# A Nanobody Against a Bacterial DUF1488 Protein

How does a binder grip a surface where greasy side chains alternate with charged and polar ones? Covering the first kind is favorable, but burying the others strips away water that new partners must replace. This site on a bacterial DUF1488 family protein, built mostly from strands, poses that problem.

The target: MSVITIDRLSDTRFEVTVHSQSTTTHLVNVQPDYAEKLTCGKISTEDLVQRSFEFLLARESNTSILRSFDLGVIGRYFPEYEQHIGR

The starting nanobody: QWQLVESGGGLVQAGGSLRLSCTASGFTFSNFRMGWYRQTAGNEREWVAFISSGGDPFYADSVEGRFTISRDNAKNTVYLQMNSLKPEDTAVYYCAARDTSRRTRRSTPYWGQGTPVTVSS

Co-folded model of the target and the binder:
Amino acid sequence: MSVITIDRLSDTRFEVTVHSQSTTTHLVNVQPDYAEKLTCGKISTEDLVQRSFEFLLARESNTSILRSFDLGVIGRYFPEYEQHIGR
Amino acid sequence: QWQLVESGGGLVQAGGSLRLSCTASGFTFSNFRMGWYRQTAGNEREWVAFISSGGDPFYADSVEGRFTISRDNAKNTVYLQMNSLKPEDTAVYYCAARDTSRRTRRSTPYWGQGTPVTVSS
């Protein structure tokens, strides 16, 4: 069972810690206009990042998630990402 | 009770170097992510760097390549080596500690008192 915690470092940078069989730490960049596109202002960027890591963890282990990445990259690896998150 | 004590701040010329230290007590240091933030008058605190409990460092774009964060768990100390300093690095630098070993929805960081750094041109 994975536990995700998120610390906002700046307007665009988020520290994400995933506690699973092992603990991993990730630096995630979120462009404000991308977050607005996905959320339509209905949830916080932190909630978007949380849901994004839930999406990733359903498909791969936390040790396979990149150490640092821009949130917009997820859709390149998982084409269904943006439709799933909007739901 | 927990304590974070920063040191190493001061006045330095542009292009110079400083090494900040933050010594911790009152908690299990090795379980905590340690970080540095800085603040100039009239502005919000700006994240500079953090180092995970496992020793993985991360940097803000403005300092990457110039600053190095490290930790010594035996000494309960986190360091920030600041090289190639610029006048825009002038700020009060704060040590921050966050427990990353617990399953909590949100943990409140511990903050130090701050150590001022002035970089003159």

All structures and binding changes here are computed, and none is confirmed by measurement. Numbering runs sequentially along each chain rather than by an antibody scheme. Each mutant is compared with the working design, the best so far.

## CDR1 and CDR2 against the strands

Q: Binder Arg33 forms salt bridges with target Asp7 and Glu15. Does R33T damage binding?

A: It does; predicted binding suffers badly, and no reliable pose emerges. Threonine's branched side chain may fit poorly, so we cannot simply blame the lost charge.

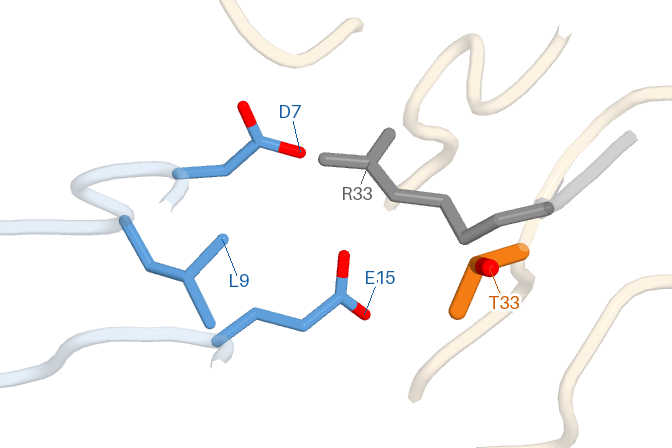
R33T near target Asp7, Leu9 and Glu15, with the old side chain gray, the new one orange and target residues blue. Each close-up shows one of several predicted models, with close polar atoms joined by dashes; some don't hold up in repeat predictions, and the text doesn't count them.

Q: Binder Phe50 rests against target Leu9, Glu15 and Thr25. Does F50Y leave affinity intact?

A: No, predicted affinity drops. The new contacts are uncertain, but the added hydroxyl may be costly to bury.

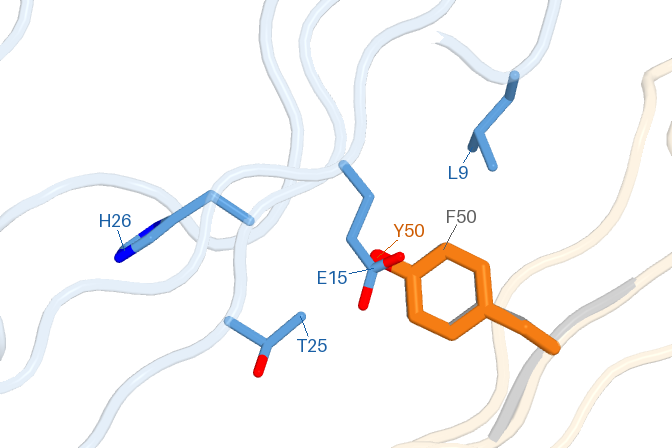
F50Y overlaid on the earlier pose, near target Leu9, Glu15 and Thr25.

## Across the three loops

Q: Binder Arg98 pairs with target Asp7, while binder Thr100 makes a backbone hydrogen bond to target His19. With R98F and T100R, does binding drop?

A: Yes, it is predicted to drop steeply, with no dependable pose. Losing the salt bridge is a plausible cause, though neither swap is tested alone.

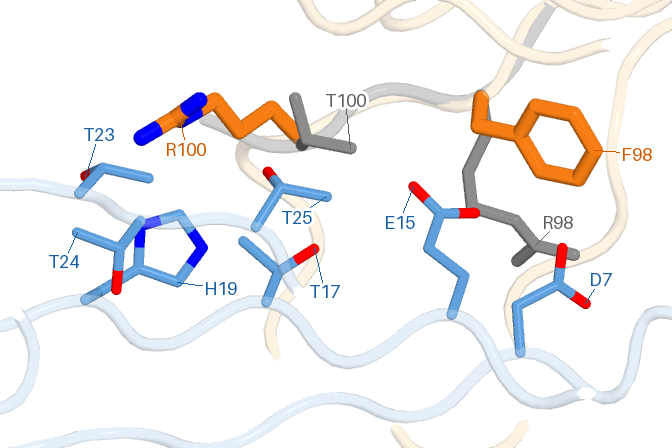
R98F and T100R on the earlier pose, near target Asp7, Glu15 and His19.

Q: Binder Pro57 makes a backbone hydrogen bond to target Arg67, and binder Phe58 lies against target Thr25, Leu27 and Arg67. Is binding preserved, improved or reduced after P57N and F58Y?

A: Greatly reduced, by prediction, and the complex is ill defined. A looser backbone or a more polar ring could be responsible.

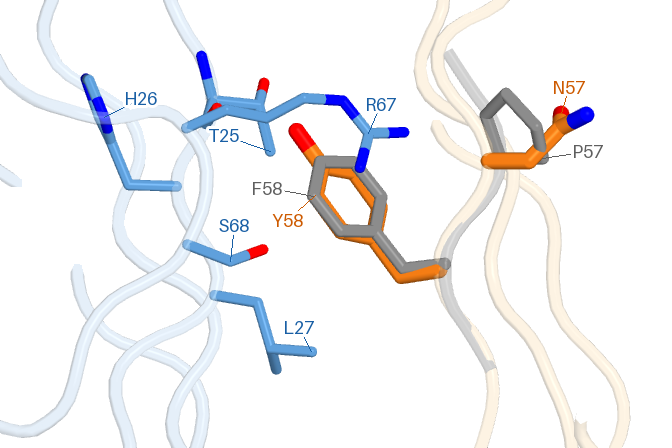
P57N and F58Y on the earlier pose, near target Thr25, Leu27 and Arg67.

Q: Return to binder Arg33, the partner of target Asp7 and Glu15. Does R33Y harm binding?

A: It does; modelled binding suffers severely. No clear pose results, perhaps because a rigid ring fits badly beside these acids.

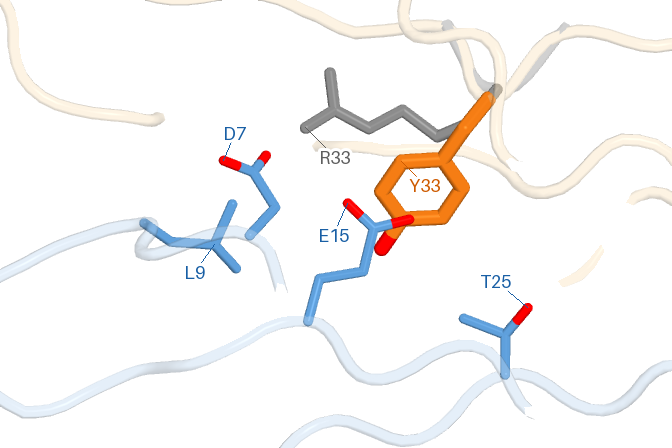
R33Y on the earlier pose, near target Asp7 and Glu15.

Q: Binder Arg103 leans on target Val3, while binder Arg105 has no steady partner. Do R103Y and R105T leave affinity intact?

A: No, computed affinity falls sharply. Without a trustworthy pose, the contacts do not explain so large a loss.

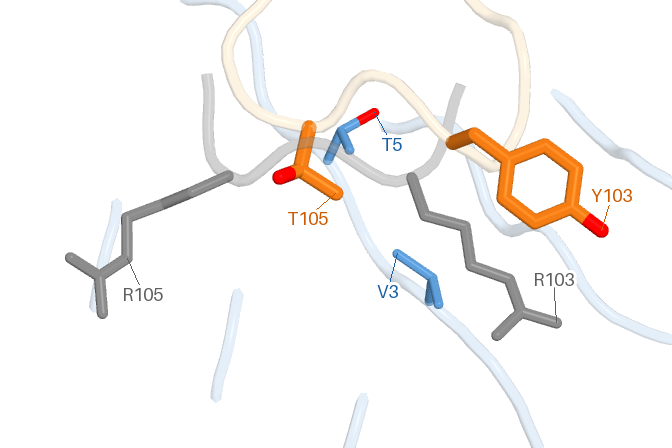
R103Y and R105T on the earlier pose, near target Val3 and Thr5.

Q: Binder Thr100 and Arg103 meet target His19 and Val3, respectively. Judge T100Q with R103F: does binding drop?

A: Yes, predicted binding plunges, and the nanobody's placement is uncertain. Either the longer glutamine or the stiff ring might disturb CDR3.

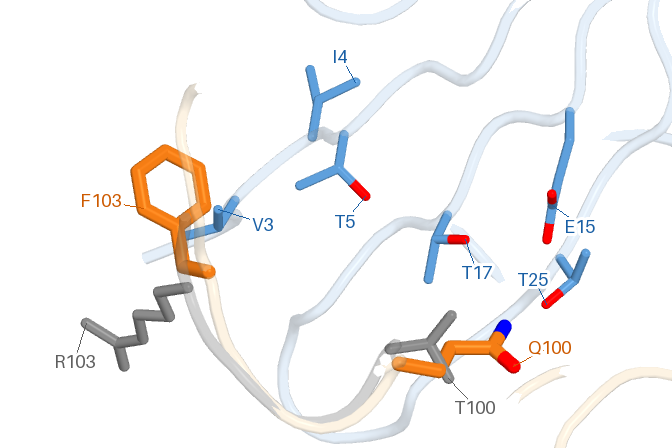
T100Q and R103F on the earlier pose, near target Val3, Thr5 and Thr17.

Q: Binder Arg33 pairs with the target's acids, and binder Arg103 touches target Val3. What becomes of binding after R33Y and R103V?

A: It is predicted to be much reduced, with no settled pose. R33Y does comparable harm alone, so we learn little about valine.

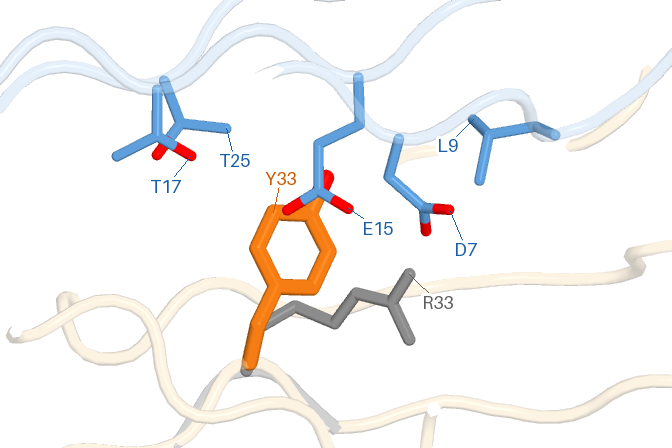
R33Y on the earlier pose, near target Asp7, Glu15 and Thr17.

Q: Binder Gly54 has no steady contact, and binder Thr100 has its backbone bond to target His19. Do G54N and T100V damage binding?

A: They don't; predicted binding improves, and both swaps enter the working design. Asn54 only grazes target Thr23, and Val100 only brushes His19, so the contacts leave the gain unexplained. Valine does keep threonine's branched shape, which may help it fit.

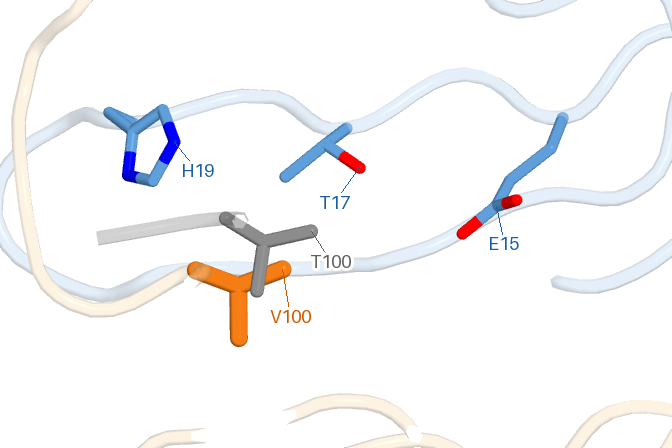
T100V near target Glu15, Thr17 and His19.

Q: Binder Arg33 now pairs with target Glu15 alone, and binder Arg105 skims target Thr5. Do R33S and R105T leave affinity unchanged?

A: No, predicted affinity actually increases greatly, and both swaps are carried forward. Ser33 hydrogen-bonds to Glu15, while Thr105 nestles against target Ile6, Glu46 and Gln50 and hydrogen-bonds to Asp47.

Elsewhere, binder Ser52 meets target Thr25, binder Val100 meets target Thr17, and binder Arg98 bonds to the backbone of target Arg8. A small serine may let the loops settle closer, though this mutant alone cannot divide the credit.

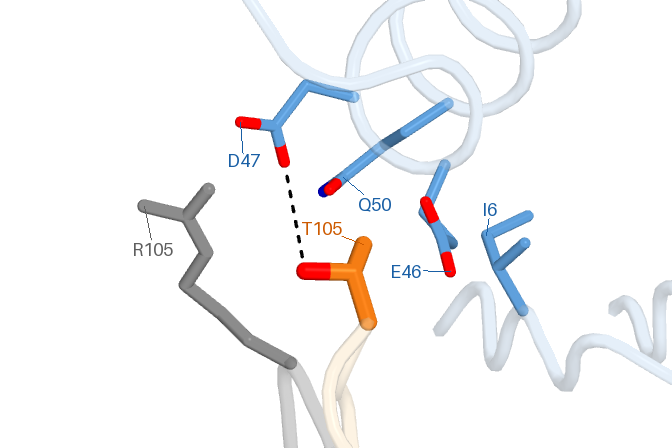
R105T, with the old binder on the new pose, near target Ile6, Glu46, Asp47 and Gln50.

## The CDR2 and CDR3 flanks

Q: Binder Phe58 covers target Thr25, Leu27 and Arg67, and binder Thr105 bonds to target Asp47. With F58M and T105A, does binding drop?

A: Yes, computed binding drops heavily, leaving no credible pose. The loss of a flat ring, a hydroxyl or both may be why.

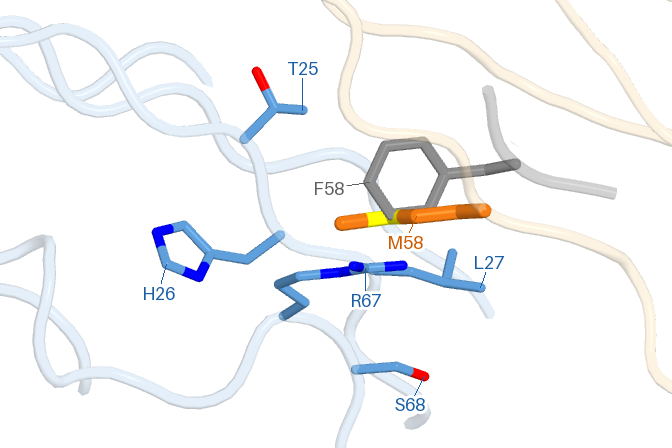
F58M near target Thr25, Leu27 and Arg67.

Q: Binder Asn54 now hydrogen-bonds to the backbone of target Thr23. Is binding preserved, improved or reduced following N54D?

A: Sharply reduced in the prediction, with the pose unresolved. Aspartate has nearly the same shape, suggesting that the amide's hydrogen-bond donor matters or that negative charge is unwelcome.

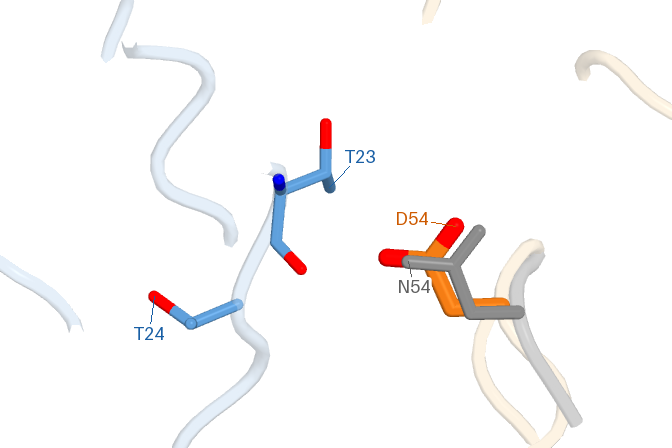
N54D on the earlier pose, near target Thr23 and Thr24.

Q: Binder Phe58 sits on the patch around target Leu27, and binder Arg103 on target Val3. Do F58Y and R103H damage binding?

A: They do; predicted binding suffers greatly, and no firm pose appears. Both mutants containing Tyr58 fare badly, hinting at an unsuitable hydroxyl, but each carries a second swap.

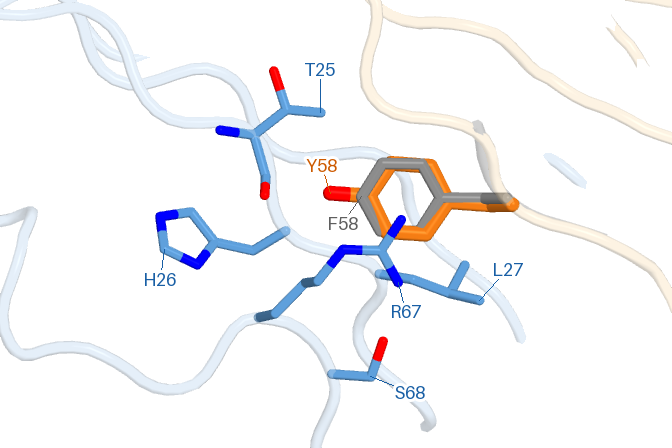
F58Y on the earlier pose, near target Thr25, Leu27 and Arg67.

Q: Binder Arg103 touches target Val3, and binder Thr105 meets target Ile6 and the helix bearing Asp47. Does affinity survive R103F and T105F?

A: No, modelled affinity falls steeply, with no clear arrangement. Phenylalanine side chains cannot hydrogen-bond, which may be costly beside an acidic helix.

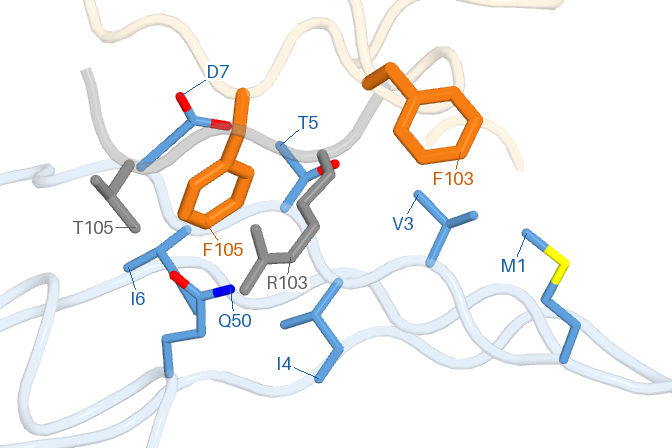
R103F and T105F on the earlier pose, near target Val3, Ile6 and Gln50.

Q: Binder Phe58 covers the target's Leu27 patch, while binder Arg106 lightly touches target Ile6 and Asp47. Judge F58M with R106Q: does binding drop?

A: Yes, a large drop is predicted, and the new contacts are unknown. Poorer packing or weaker attraction to the acidic helix could contribute.

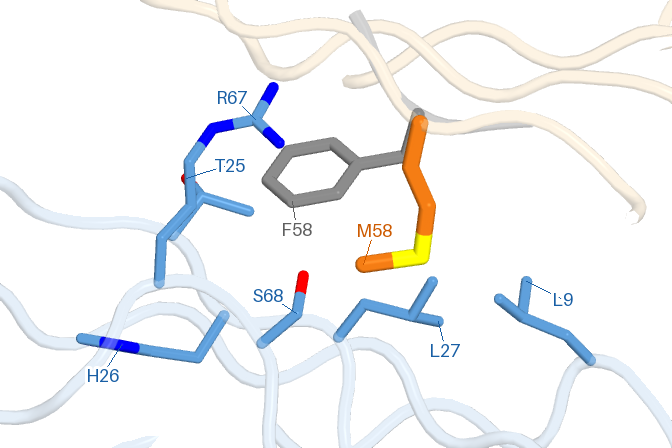
F58M on the earlier pose, near target Leu9, Leu27 and Arg67.

## The strands and the neighboring helix

Q: Binder Ser33 bonds to target Glu15; binder Val100 touches target Thr17 and makes backbone hydrogen bonds to Thr5 and His19. How does binding fare after S33Y and V100Q?

A: Predicted binding is greatly reduced, without a convincing pose. Both swaps add bulk, so crowding is a reasonable guess.

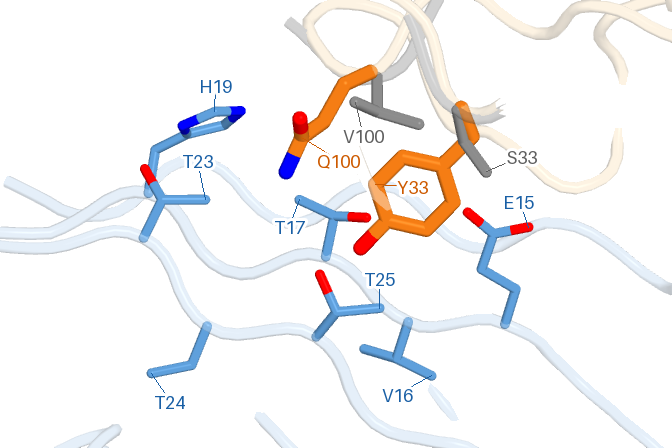
S33Y and V100Q on the earlier pose, near target Glu15, Thr17 and His19.

Q: Binder Pro57 keeps its backbone bond to target Arg67. Does P57T damage binding?

A: It does; computed binding suffers badly, and the pose is uncertain. Threonine offers the same backbone carbonyl, so proline's contribution is probably to shape the loop.

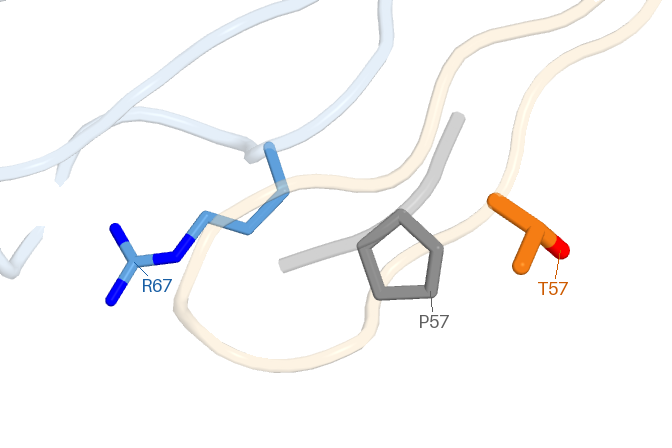
P57T beside target Arg67.

Q: Binder Thr105 touches target Ile6, Glu46 and Gln50 and bonds to Asp47. Does T105R leave affinity unchanged?

A: No, predicted affinity increases, and the swap is kept. The restored Arg105 forms a salt bridge with Asp47 and a backbone-to-backbone hydrogen bond with Ile6. Binder Thr104 and Ser107 gain backbone bonds to target Thr5 and Asp7, and binder Arg103 reaches target His19, although binder Val100 leaves target Thr17. The charge pair may help align CDR3 along the strand.

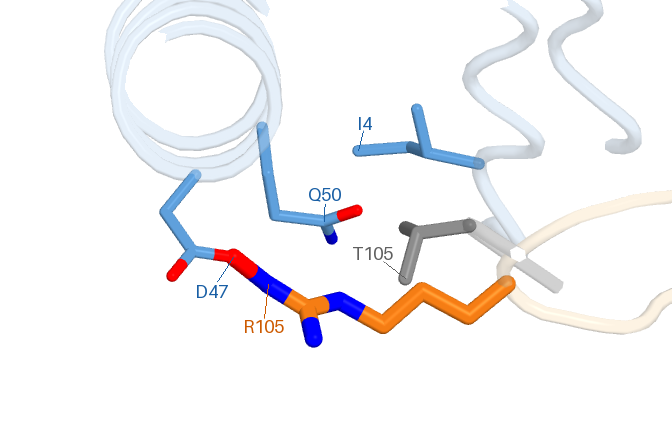
T105R, with the old binder on the new pose, near target Ile4, Asp47 and Gln50.

## The whole interface

This last mutant is the best overall: QWQLVESGGGLVQAGGSLRLSCTASGFTFSNFSMGWYRQTAGNEREWVAFISSNGDPFYADSVEGRFTISRDNAKNTVYLQMNSLKPEDTAVYYCAARDVSRRTRRSTPYWGQGTPVTVSS

It carries R33S, G54N and T100V and is predicted to bind far better than the start. With Arg105 restored, only R33S separates it from the G54N and T100V mutant, so serine earns credit in that background.

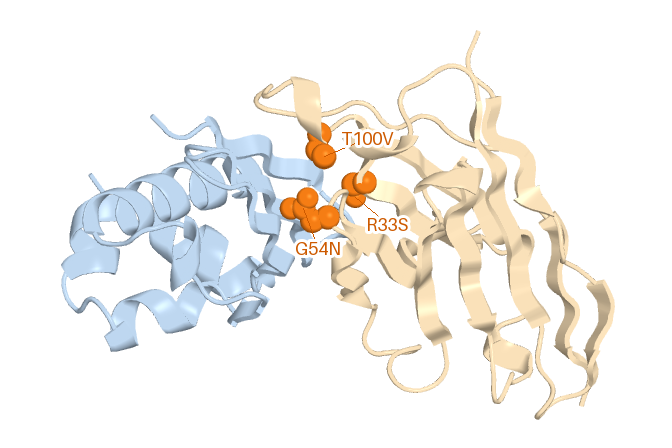
The final complex, target pale blue and binder pale orange, with side chains that differ from the start as orange spheres.

What does this target want? The predictions favor aromatic packing from binder Trp47, Phe50 and Phe58 over target Leu9, Thr25 and Leu27. Around that patch they favor matched charges: binder Asp61 with target Arg13, binder Arg98 with target Asp7, and binder Arg105 and Arg106 with target Asp47.

In the binder's loops, they favor a small serine at 33, a neutral amide at 54, proline at 57 and a compact valine at 100, with the CDR3 backbone bonded to the target's strands. They disfavor threonine or tyrosine at 33, tyrosine at 50, aspartate at 54 and threonine at 57. Replacing Phe58 or Arg103, or lengthening residue 100, also looks risky, though that evidence comes only from paired swaps.